# Redesigning a nanobody against a DUF86 domain-containing protein

The target is a bacterial DUF86 domain-containing protein.

Target sequence: MYYDARVLLADVENAAADIERYLDGVDRIAYIGTDEKQAAVERKFEIIEEALNRLHDIDPDLSQRIPQLRRIVDFRNLLSHGYDRVMPERVWTYANNNLPELRRIVQALITELGPVKNDN

Starting nanobody, numbered sequentially along the chain: QVQLQESGGGLVQAGGSLRLSCAASGNISIFNSMGWYRQAPGKEREFVAGITRDGRTDYADSVKGRFTISRDNAKNTVYLQMNSLKPEDTAVYYCAVSLLKGNRTVIQVAYWGQGTQVTVSS

In silico complex, binder last:
């Protein structure tokens, strides 16, 4: 895998786009009743959290421009837990209320970095 | 073709209770999750409560502890017991159902009832 922050941001954008596509036209009442859709969305959130954690490790200054990082890490903790079950209603809420802003910020960072060569 | 028959709305004093019912029927559909949304005048429609076929429940934070959802799978009927009602609960309440096509494929768009008015006076 590249060490480039752009690769990690692209992973976030691609996973966020997949979540949006998976949930397009899906009502909350239908979402809570479809284990396959829930699993697919949850996996994409795990990818987002892994990519953001790696971004923090390799470029902490850039990751500070993503204020949702703390919320995404907290959300991942709710998803992967030893004794607690994933709560589909919380996943739904984050996908509909928080993900669009994260996606907007990530897209802006990708645009900013895209025409500029890496420092390394 | 899905038909939803809602009942139980009305006028009630603050602190009172109401029980909403929604009977769902259709030709060959299997009803998956069932629930309730509401819309107050001048506000967006909001989720209230849902229940899966196997009985798992989902509640909006504003109604947790006061409302109880249940279902009778043999009758394809969902119930909403609303206790400790507040004027803020005044809204049109819509029954909503998620369907299975061919007994396993979840139809992603919910089917909606016509709504029943709940009015809570102070």
């Amino acid at each position: 895998m590249y060490y480039d922050a752009r690769v990690l941001l692209a992973d976030v954008e691609n996973a966020a786009a997949d979540i949006e596509r998976y949930l397009d036209g899906v009502d909350r009442i239908a979402y809570i009743g479809t284990d396959e859709k829930q699993a697919a969305v949850e996996r994409k959130f795990e990818i987002i959290e892994e990519a953001l954690n790696r971004l923090h490790d390799i470029d902490p200054d850039l990751s500070q421009r993503i204020p949702q990082l703390r919320r995404i890490v907290d959300f991942r903790n709710l998803l992967s837990h030893g004794y607690d079950r994933v709560m589909p209603e919380r996943v739904w809420t984050y996908a509909n209320n928080n993900l669009p802003e994260l996606r907007r910020i990530v897209q802006a960072l990708i645009t900013e970095l895209g025409p500029v060569k890496n420092d390394n | 073709q899905v038909q939803l028959q809602e009942s139980g709305g009305g006028l009630v004093q603050a602190g009172g209770s109401l029980r909403l019912s929604c009977a769902a029927s259709g030709n060959i559909s299997i009803f998956n999750s069932m629930g309730w949304y509401r819309q107050a005048p001048g506000k967006e429609r909001e989720f209230v409560a849902g229940i899966t076929r196997d009985g798992r429940t989902d509640y909006a934070d504003s109604v947790k502890g006061r409302f109880t959802i249940s279902r009778d799978n043999a009758k394809n009927t969902v119930y909403l017991q609303m206790n400790s009602l507040k004027p803020e609960d005044t809204a049109v309440y819509y029954c909503a159902v998620s369907l299975l096509k061919g007994n396993r494929t979840v139809i992603q768009v919910a089917y909606w009832g016509q709504g029943t008015q709940v009015t809570v006076s102070s």

All structures and binding outcomes here are computed predictions, and none comes from an assay.

## N to L at position 32, G to L at position 50

Relative to the starting design, our template, these replacements are predicted to weaken the association greatly. The binder's N32, in CDR1, hydrogen-bonds to the backbone of target G33, which a leucine side chain cannot do. G50, in CDR2, grazes target I29 and I32, where leucine may not fit. The variant has no reliable pose, and either change could be responsible.

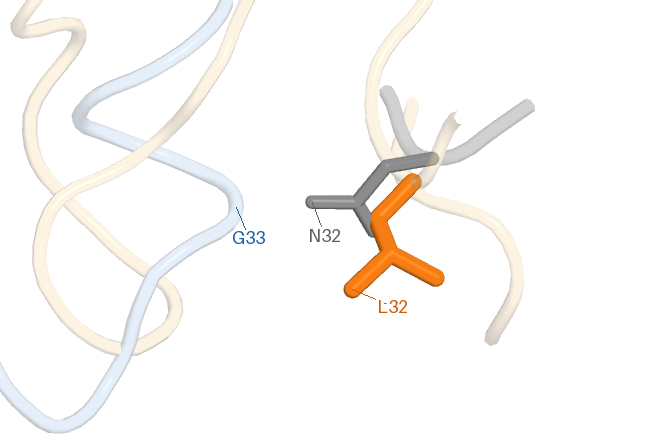
N to L at position 32 by target G33, laid onto the template's pose, with the old side chain gray, the new one orange and target residues blue. Each close-up shows one of several predicted models, with close polar atoms joined by dashes; the text counts only contacts that most of the models share.

## G to Y at position 35, Q to I at position 108

With this pair, predicted binding is sharply diminished. The binder's G35, in CDR1, lightly brushes target I29, while Q108, in CDR3, rests on target V26 and pairs backbones with D27. No dependable complex emerges. Isoleucine could in principle keep a backbone bond, so crowding by the tyrosine is a plausible, though untested, explanation.

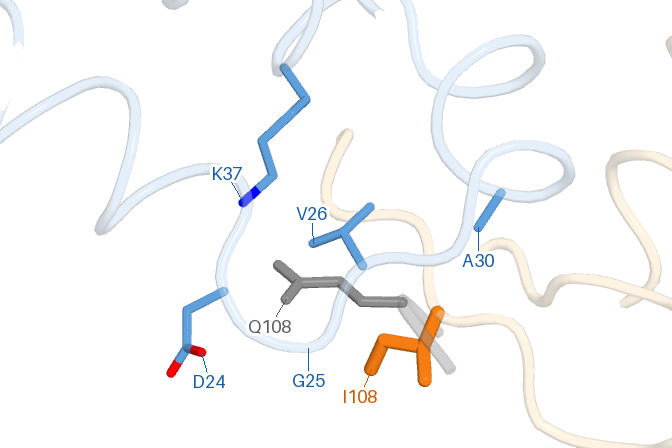
Q to I at position 108, laid onto the template's pose near target G25, V26 and A30.

## G to S at position 50, T to S at position 52

These CDR2 replacements yield a binder expected to grip the target far less firmly. Serine adds a polar group at 50, near the target's nonpolar I29 and I32, and removes a methyl group at 52, where threonine leans on I32. Both could suit that greasy surface poorly, but the pose is too uncertain to tell.

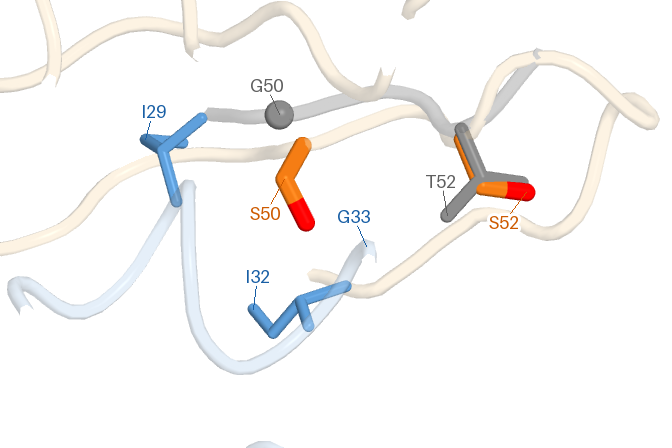
G to S at position 50 and T to S at position 52, with target I29, I32 and G33.

## D to E at position 58, S to T at position 98

My read on this pair: probably a large loss in predicted affinity. The binder's D58, in CDR2, forms a salt bridge with target R28 and touches I32 and E89. S98, in CDR3, sits against target A30. Each replacement adds just one carbon, yet the variant finds no convincing placement, suggesting tight geometry at one or both sites.

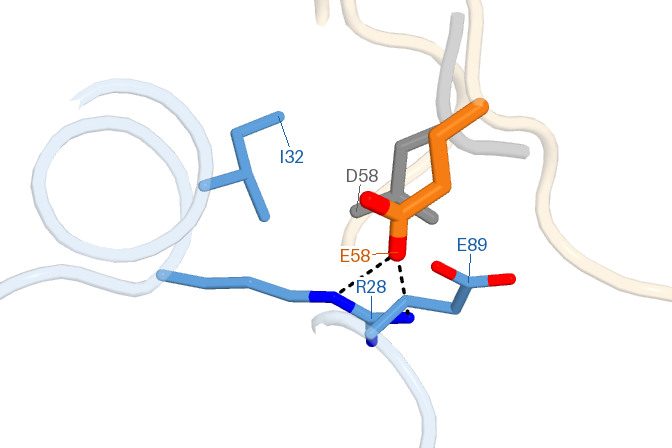
D to E at position 58, with target R28, I32 and E89.

## Y to F at position 59, S to Q at position 98

Bottom line on these two: much poorer predicted binding. The binder's Y59, in CDR2, only skims target R28, and phenylalanine removes its hydroxyl. Glutamine is considerably longer than the serine beside target A30 and may lack room. The modelled complex is too unreliable to show new contacts.

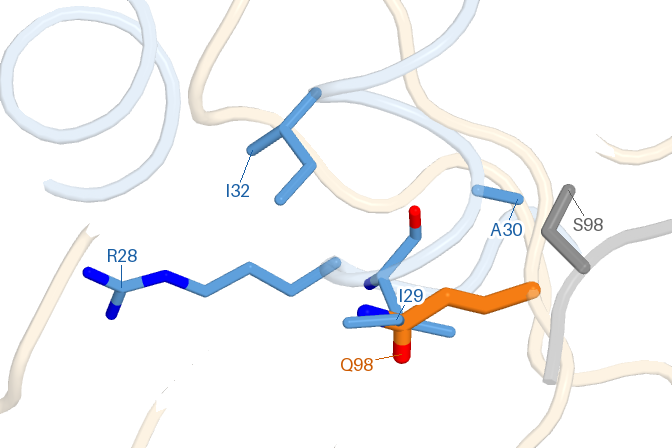
S to Q at position 98, laid onto the template's pose near target I29 and A30.

## S to T at position 33, G to L at position 35

In the modelled complex, this CDR1 variant is strongly affinity-reducing. The binder's S33 lies against target I29 and hydrogen-bonds to its backbone. Threonine retains a hydroxyl, but both replacements add bulk around that same isoleucine. No trustworthy pose results, which is consistent with I29 needing the space that small residues leave.

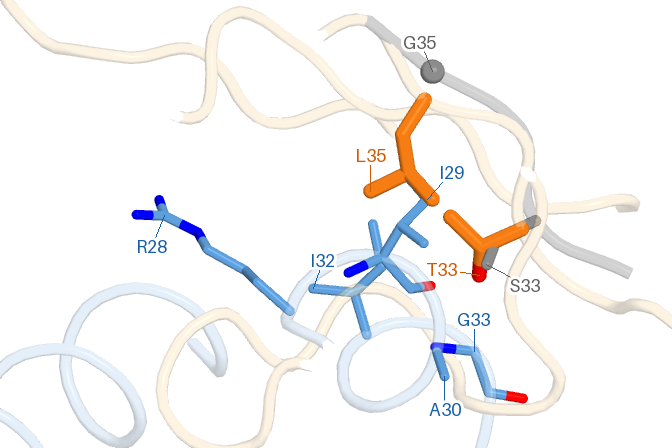
S to T at position 33 and G to L at position 35, laid onto the template's pose around target I29 and I32.

## I to L at position 51, S to D at position 98

Relative to the template, these replacements greatly weaken the predicted association, leaving the binding mode unresolved. The binder's I51, in CDR2, has only a glancing contact with target I32. Aspartate at 98 would put a charge against the methyl group of target A30, a likely cost, although the leucine may also contribute.

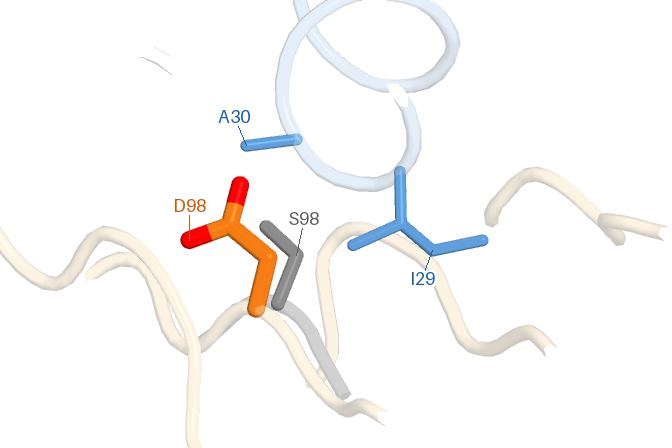
S to D at position 98, laid onto the template's pose beside target I29 and A30.

## R to Y at position 56, I to V at position 107

With this pair, predicted binding is enhanced. In CDR2, R56 hardly reached target I32 and R85, whereas Y56 lies against P88 and E89 and hydrogen-bonds to E89. An aromatic ring is a good partner for proline, and the hydroxyl suits a carboxylate.

In CDR3, I107 only grazed target A30. V107 rests on target V26 and pairs backbones with D27, as Q108 did at the start, suggesting that the loop has shifted. The binder loses Y37's hydrogen bond to the target's I29 backbone and V106's contact with target T34. The gain cannot be divided between the replacements, and both enter the template.

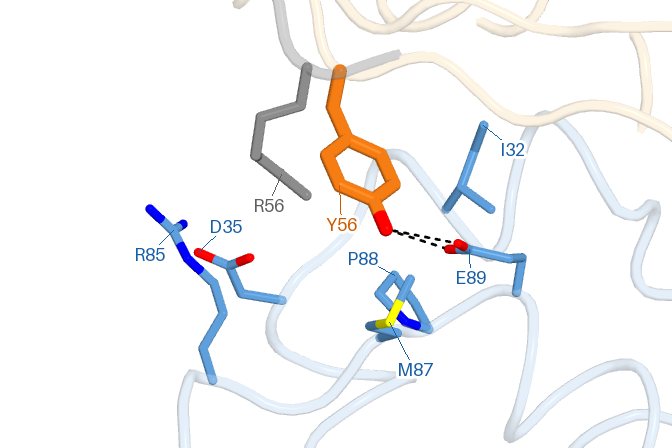
R to Y at position 56, with target I32, R85, P88 and E89.

## T to F at position 52, S to R at position 98

This combination yields a binder predicted to hold the target much less firmly than the new template does. T52 meets target I32, and S98 now touches both I29 and A30. Phenylalanine and arginine are far larger, and the lack of a credible pose may reflect crowding against this target helix.

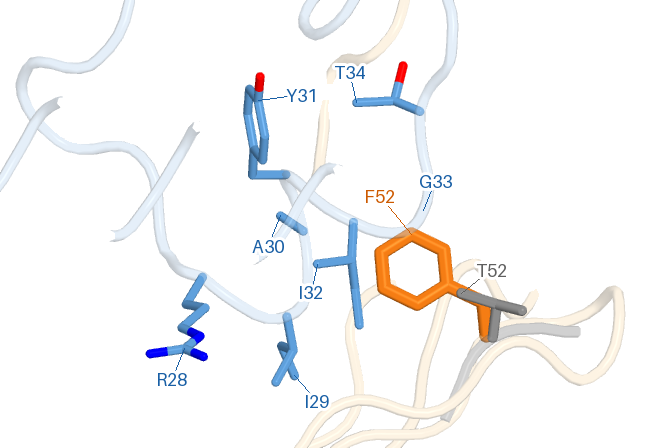
T to F at position 52, laid onto the template's pose near target I29, I32 and G33.

## S to V at position 33, N to R at position 103

My read here: probably a steep drop in computed affinity. The binder's V33 touches target I29 and I32, but it cannot make serine's hydrogen bond to the I29 backbone. Position 103, in CDR3, merely brushes target E36 with either side chain, so the arginine gains no salt bridge. The missing hydrogen bond is the clearest visible cost, and the added nonpolar contact apparently does not compensate.

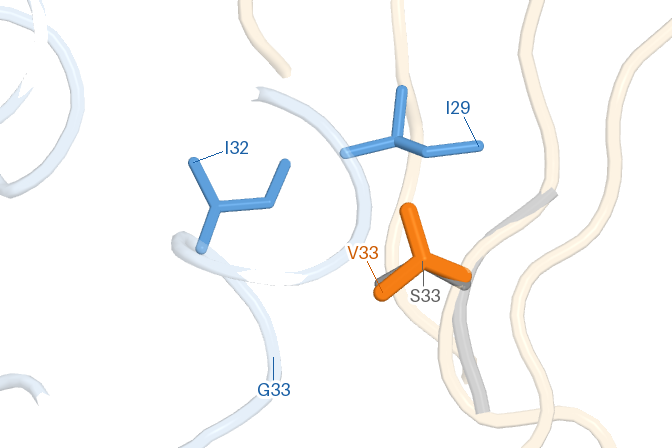
S to V at position 33, with target I29, I32 and G33.

## D to W at position 58, V to R at position 109

Bottom line on this pair: far poorer predicted binding, with no settled pose. The binder's D58 sits close to the like-charged target E89. Tryptophan would remove that repulsion, but also the salt bridge to target R28. In CDR3, V109 touches target D27 and I29 and hydrogen-bonds to D27 through its backbone, in a spot that may not accommodate a long, charged arginine.

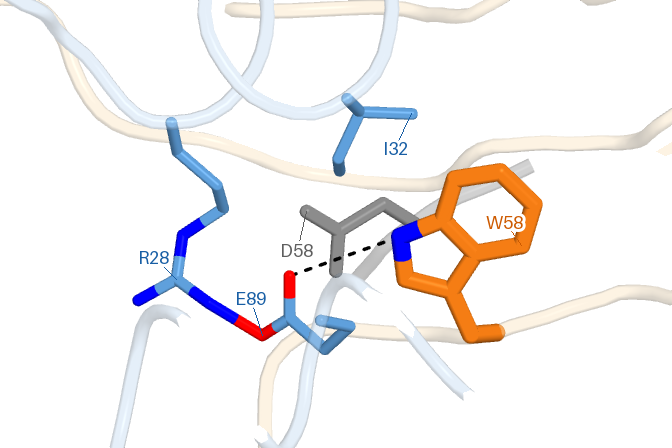
D to W at position 58, with target R28, I32 and E89.

## S to A at position 33, V to E at position 107

In the modelled complex, this variant is affinity-reducing. The binder's A33 still touches target I29 but loses the hydrogen bond. E107 gives up valine's contact with target V26 and the backbone pairing with D27, and only skims that region, including K37. The binder's Y37 regains its bond to the I29 backbone, while V109 loses contact with I29. Both replacements remove interactions, so both may matter.

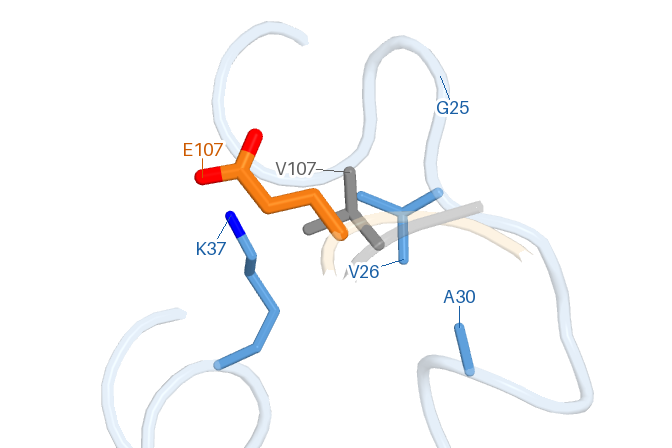
V to E at position 107, with target G25, V26, A30 and K37.

## Y to N at position 56, A to G at position 96

Relative to the template, these replacements weaken the predicted association. N56 makes no lasting contact, so tyrosine's interactions with target P88 and E89 disappear. Position 96, at the base of CDR3, barely reaches target I29 either way. The lost tyrosine is the likelier cause, though glycine could also loosen the loop.

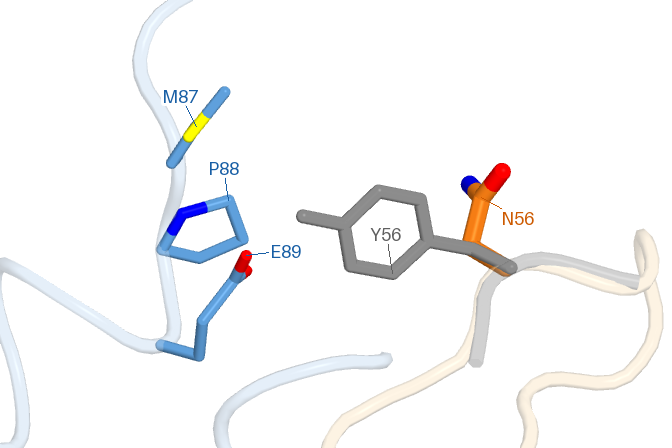
Y to N at position 56, with target M87, P88 and E89.

## N to Q at position 32, R to K at position 104

With these replacements, predicted binding is essentially preserved. The binder's Q32 keeps an amide, along with the contact and hydrogen bond to target G33. Position 104, in CDR3, has no persistent contact as either arginine or lysine. The binder's T105 gains a hydrogen bond to the G33 backbone without evident benefit, and the template stays unchanged.

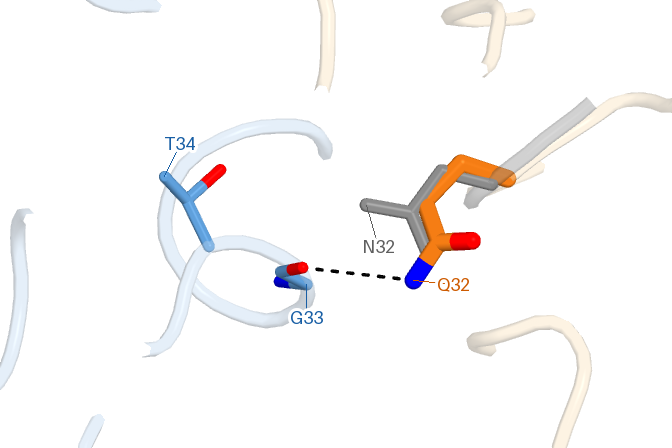
N to Q at position 32, with target G33 and T34.

## Y to W at position 56, A to G at position 96

This pair yields a binder expected to grip far less firmly, with no well-defined pose. The earlier N56 variant also carried G96 and suffered less, so in that background tryptophan fares worse than asparagine. Its larger ring, lacking tyrosine's hydroxyl, may fit badly against target P88 and E89.

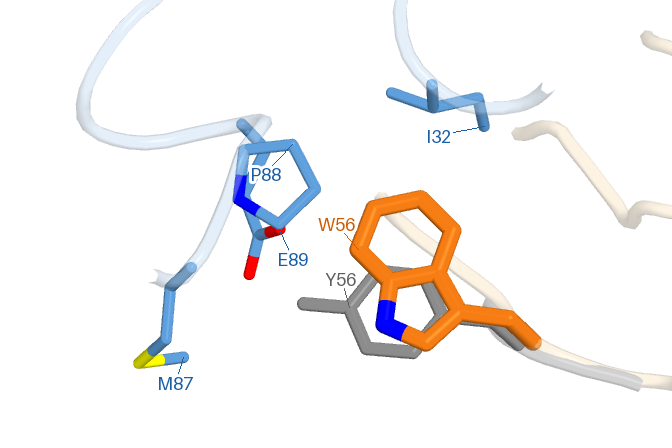
Y to W at position 56, laid onto the template's pose near target I32, P88 and E89.

## D to N at position 58, V to E at position 107

My read on these two: probably a large loss in predicted affinity. Asparagine keeps aspartate's shape but cannot form the salt bridge with target R28, and glutamate again displaces the valine lying on target V26. E107 previously allowed a modelled pose alongside A33, whereas this variant has no reliable one. That points toward the lost charge at 58 without isolating it.

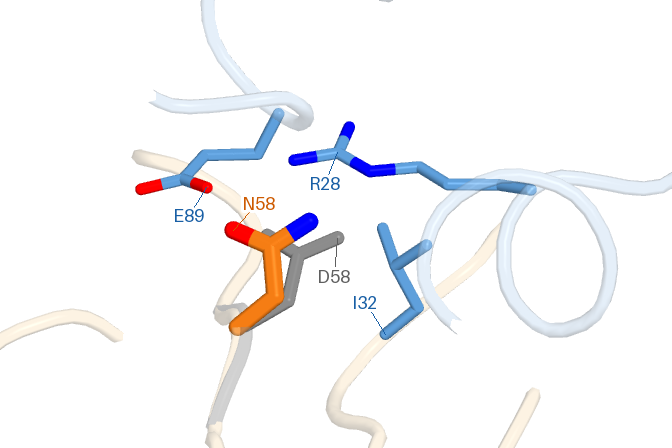
D to N at position 58, laid onto the template's pose with target R28, I32 and E89.

## T to N at position 105, V to Y at position 107

Bottom line on these CDR3 replacements: improved predicted binding. N105 gives up threonine's contact with target T34. Y107 keeps the contact with target V26 and the backbone pairing with D27, and also reaches T34 and K37. Its broad ring probably drives the gain by covering more surface, although neither replacement is tested alone. Both are carried forward.

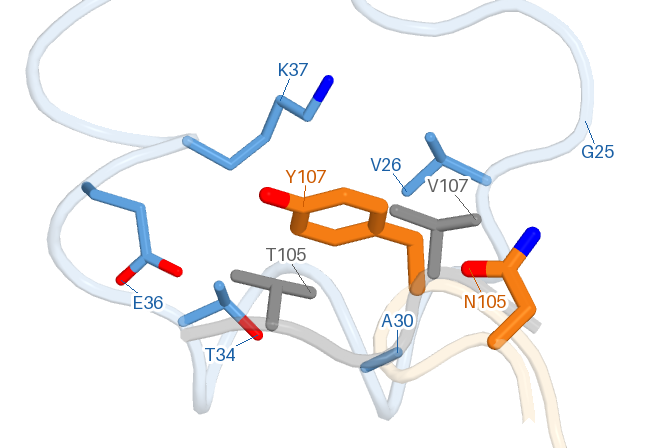
V to Y at position 107 and T to N at position 105, with target V26, A30, T34 and K37.

## The resulting design

This variant is the best overall, with a confidently modelled interface and far better predicted binding than the start. It differs from the starting nanobody by Y56, N105 and Y107.

Final sequence: QVQLQESGGGLVQAGGSLRLSCAASGNISIFNSMGWYRQAPGKEREFVAGITRDGYTDYADSVKGRFTISRDNAKNTVYLQMNSLKPEDTAVYYCAVSLLKGNRNVYQVAYWGQGTQVTVSS

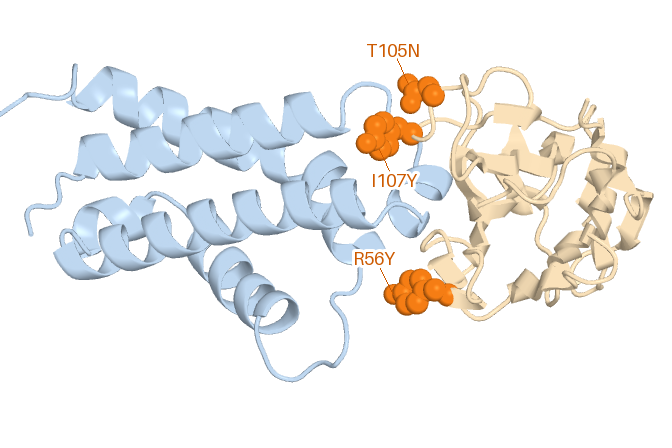
The final complex, with the target pale blue, the binder pale orange and the side chains that differ from the start as orange spheres.

## What this target wants from a binder

The predictions favor a close fit around target I29, A30 and I32. The binder's framework Y37 and F47 lie against I29, T52 meets I32, and G35, G50 and S98 stay small. S33 supplies a hydroxyl for the target's I29 backbone, and an amide at 32, either N or Q, bonds to target G33.

They also favor aspartate at 58 opposite target R28, and tyrosines on either flank: Y56 against target R85, P88 and E89, and Y107 across V26, T34 and K37. The backbones of binder residues 107 and 109 bond to target D27, while Q108 bonds to the backbone of G25.

Because every variant pairs two replacements, the warnings are inferences. The predictions argue against enlarging positions 35, 50 or 98, replacing S33, T52 or D58 even conservatively, trading Y56 for N or W, and placing glutamate at 107.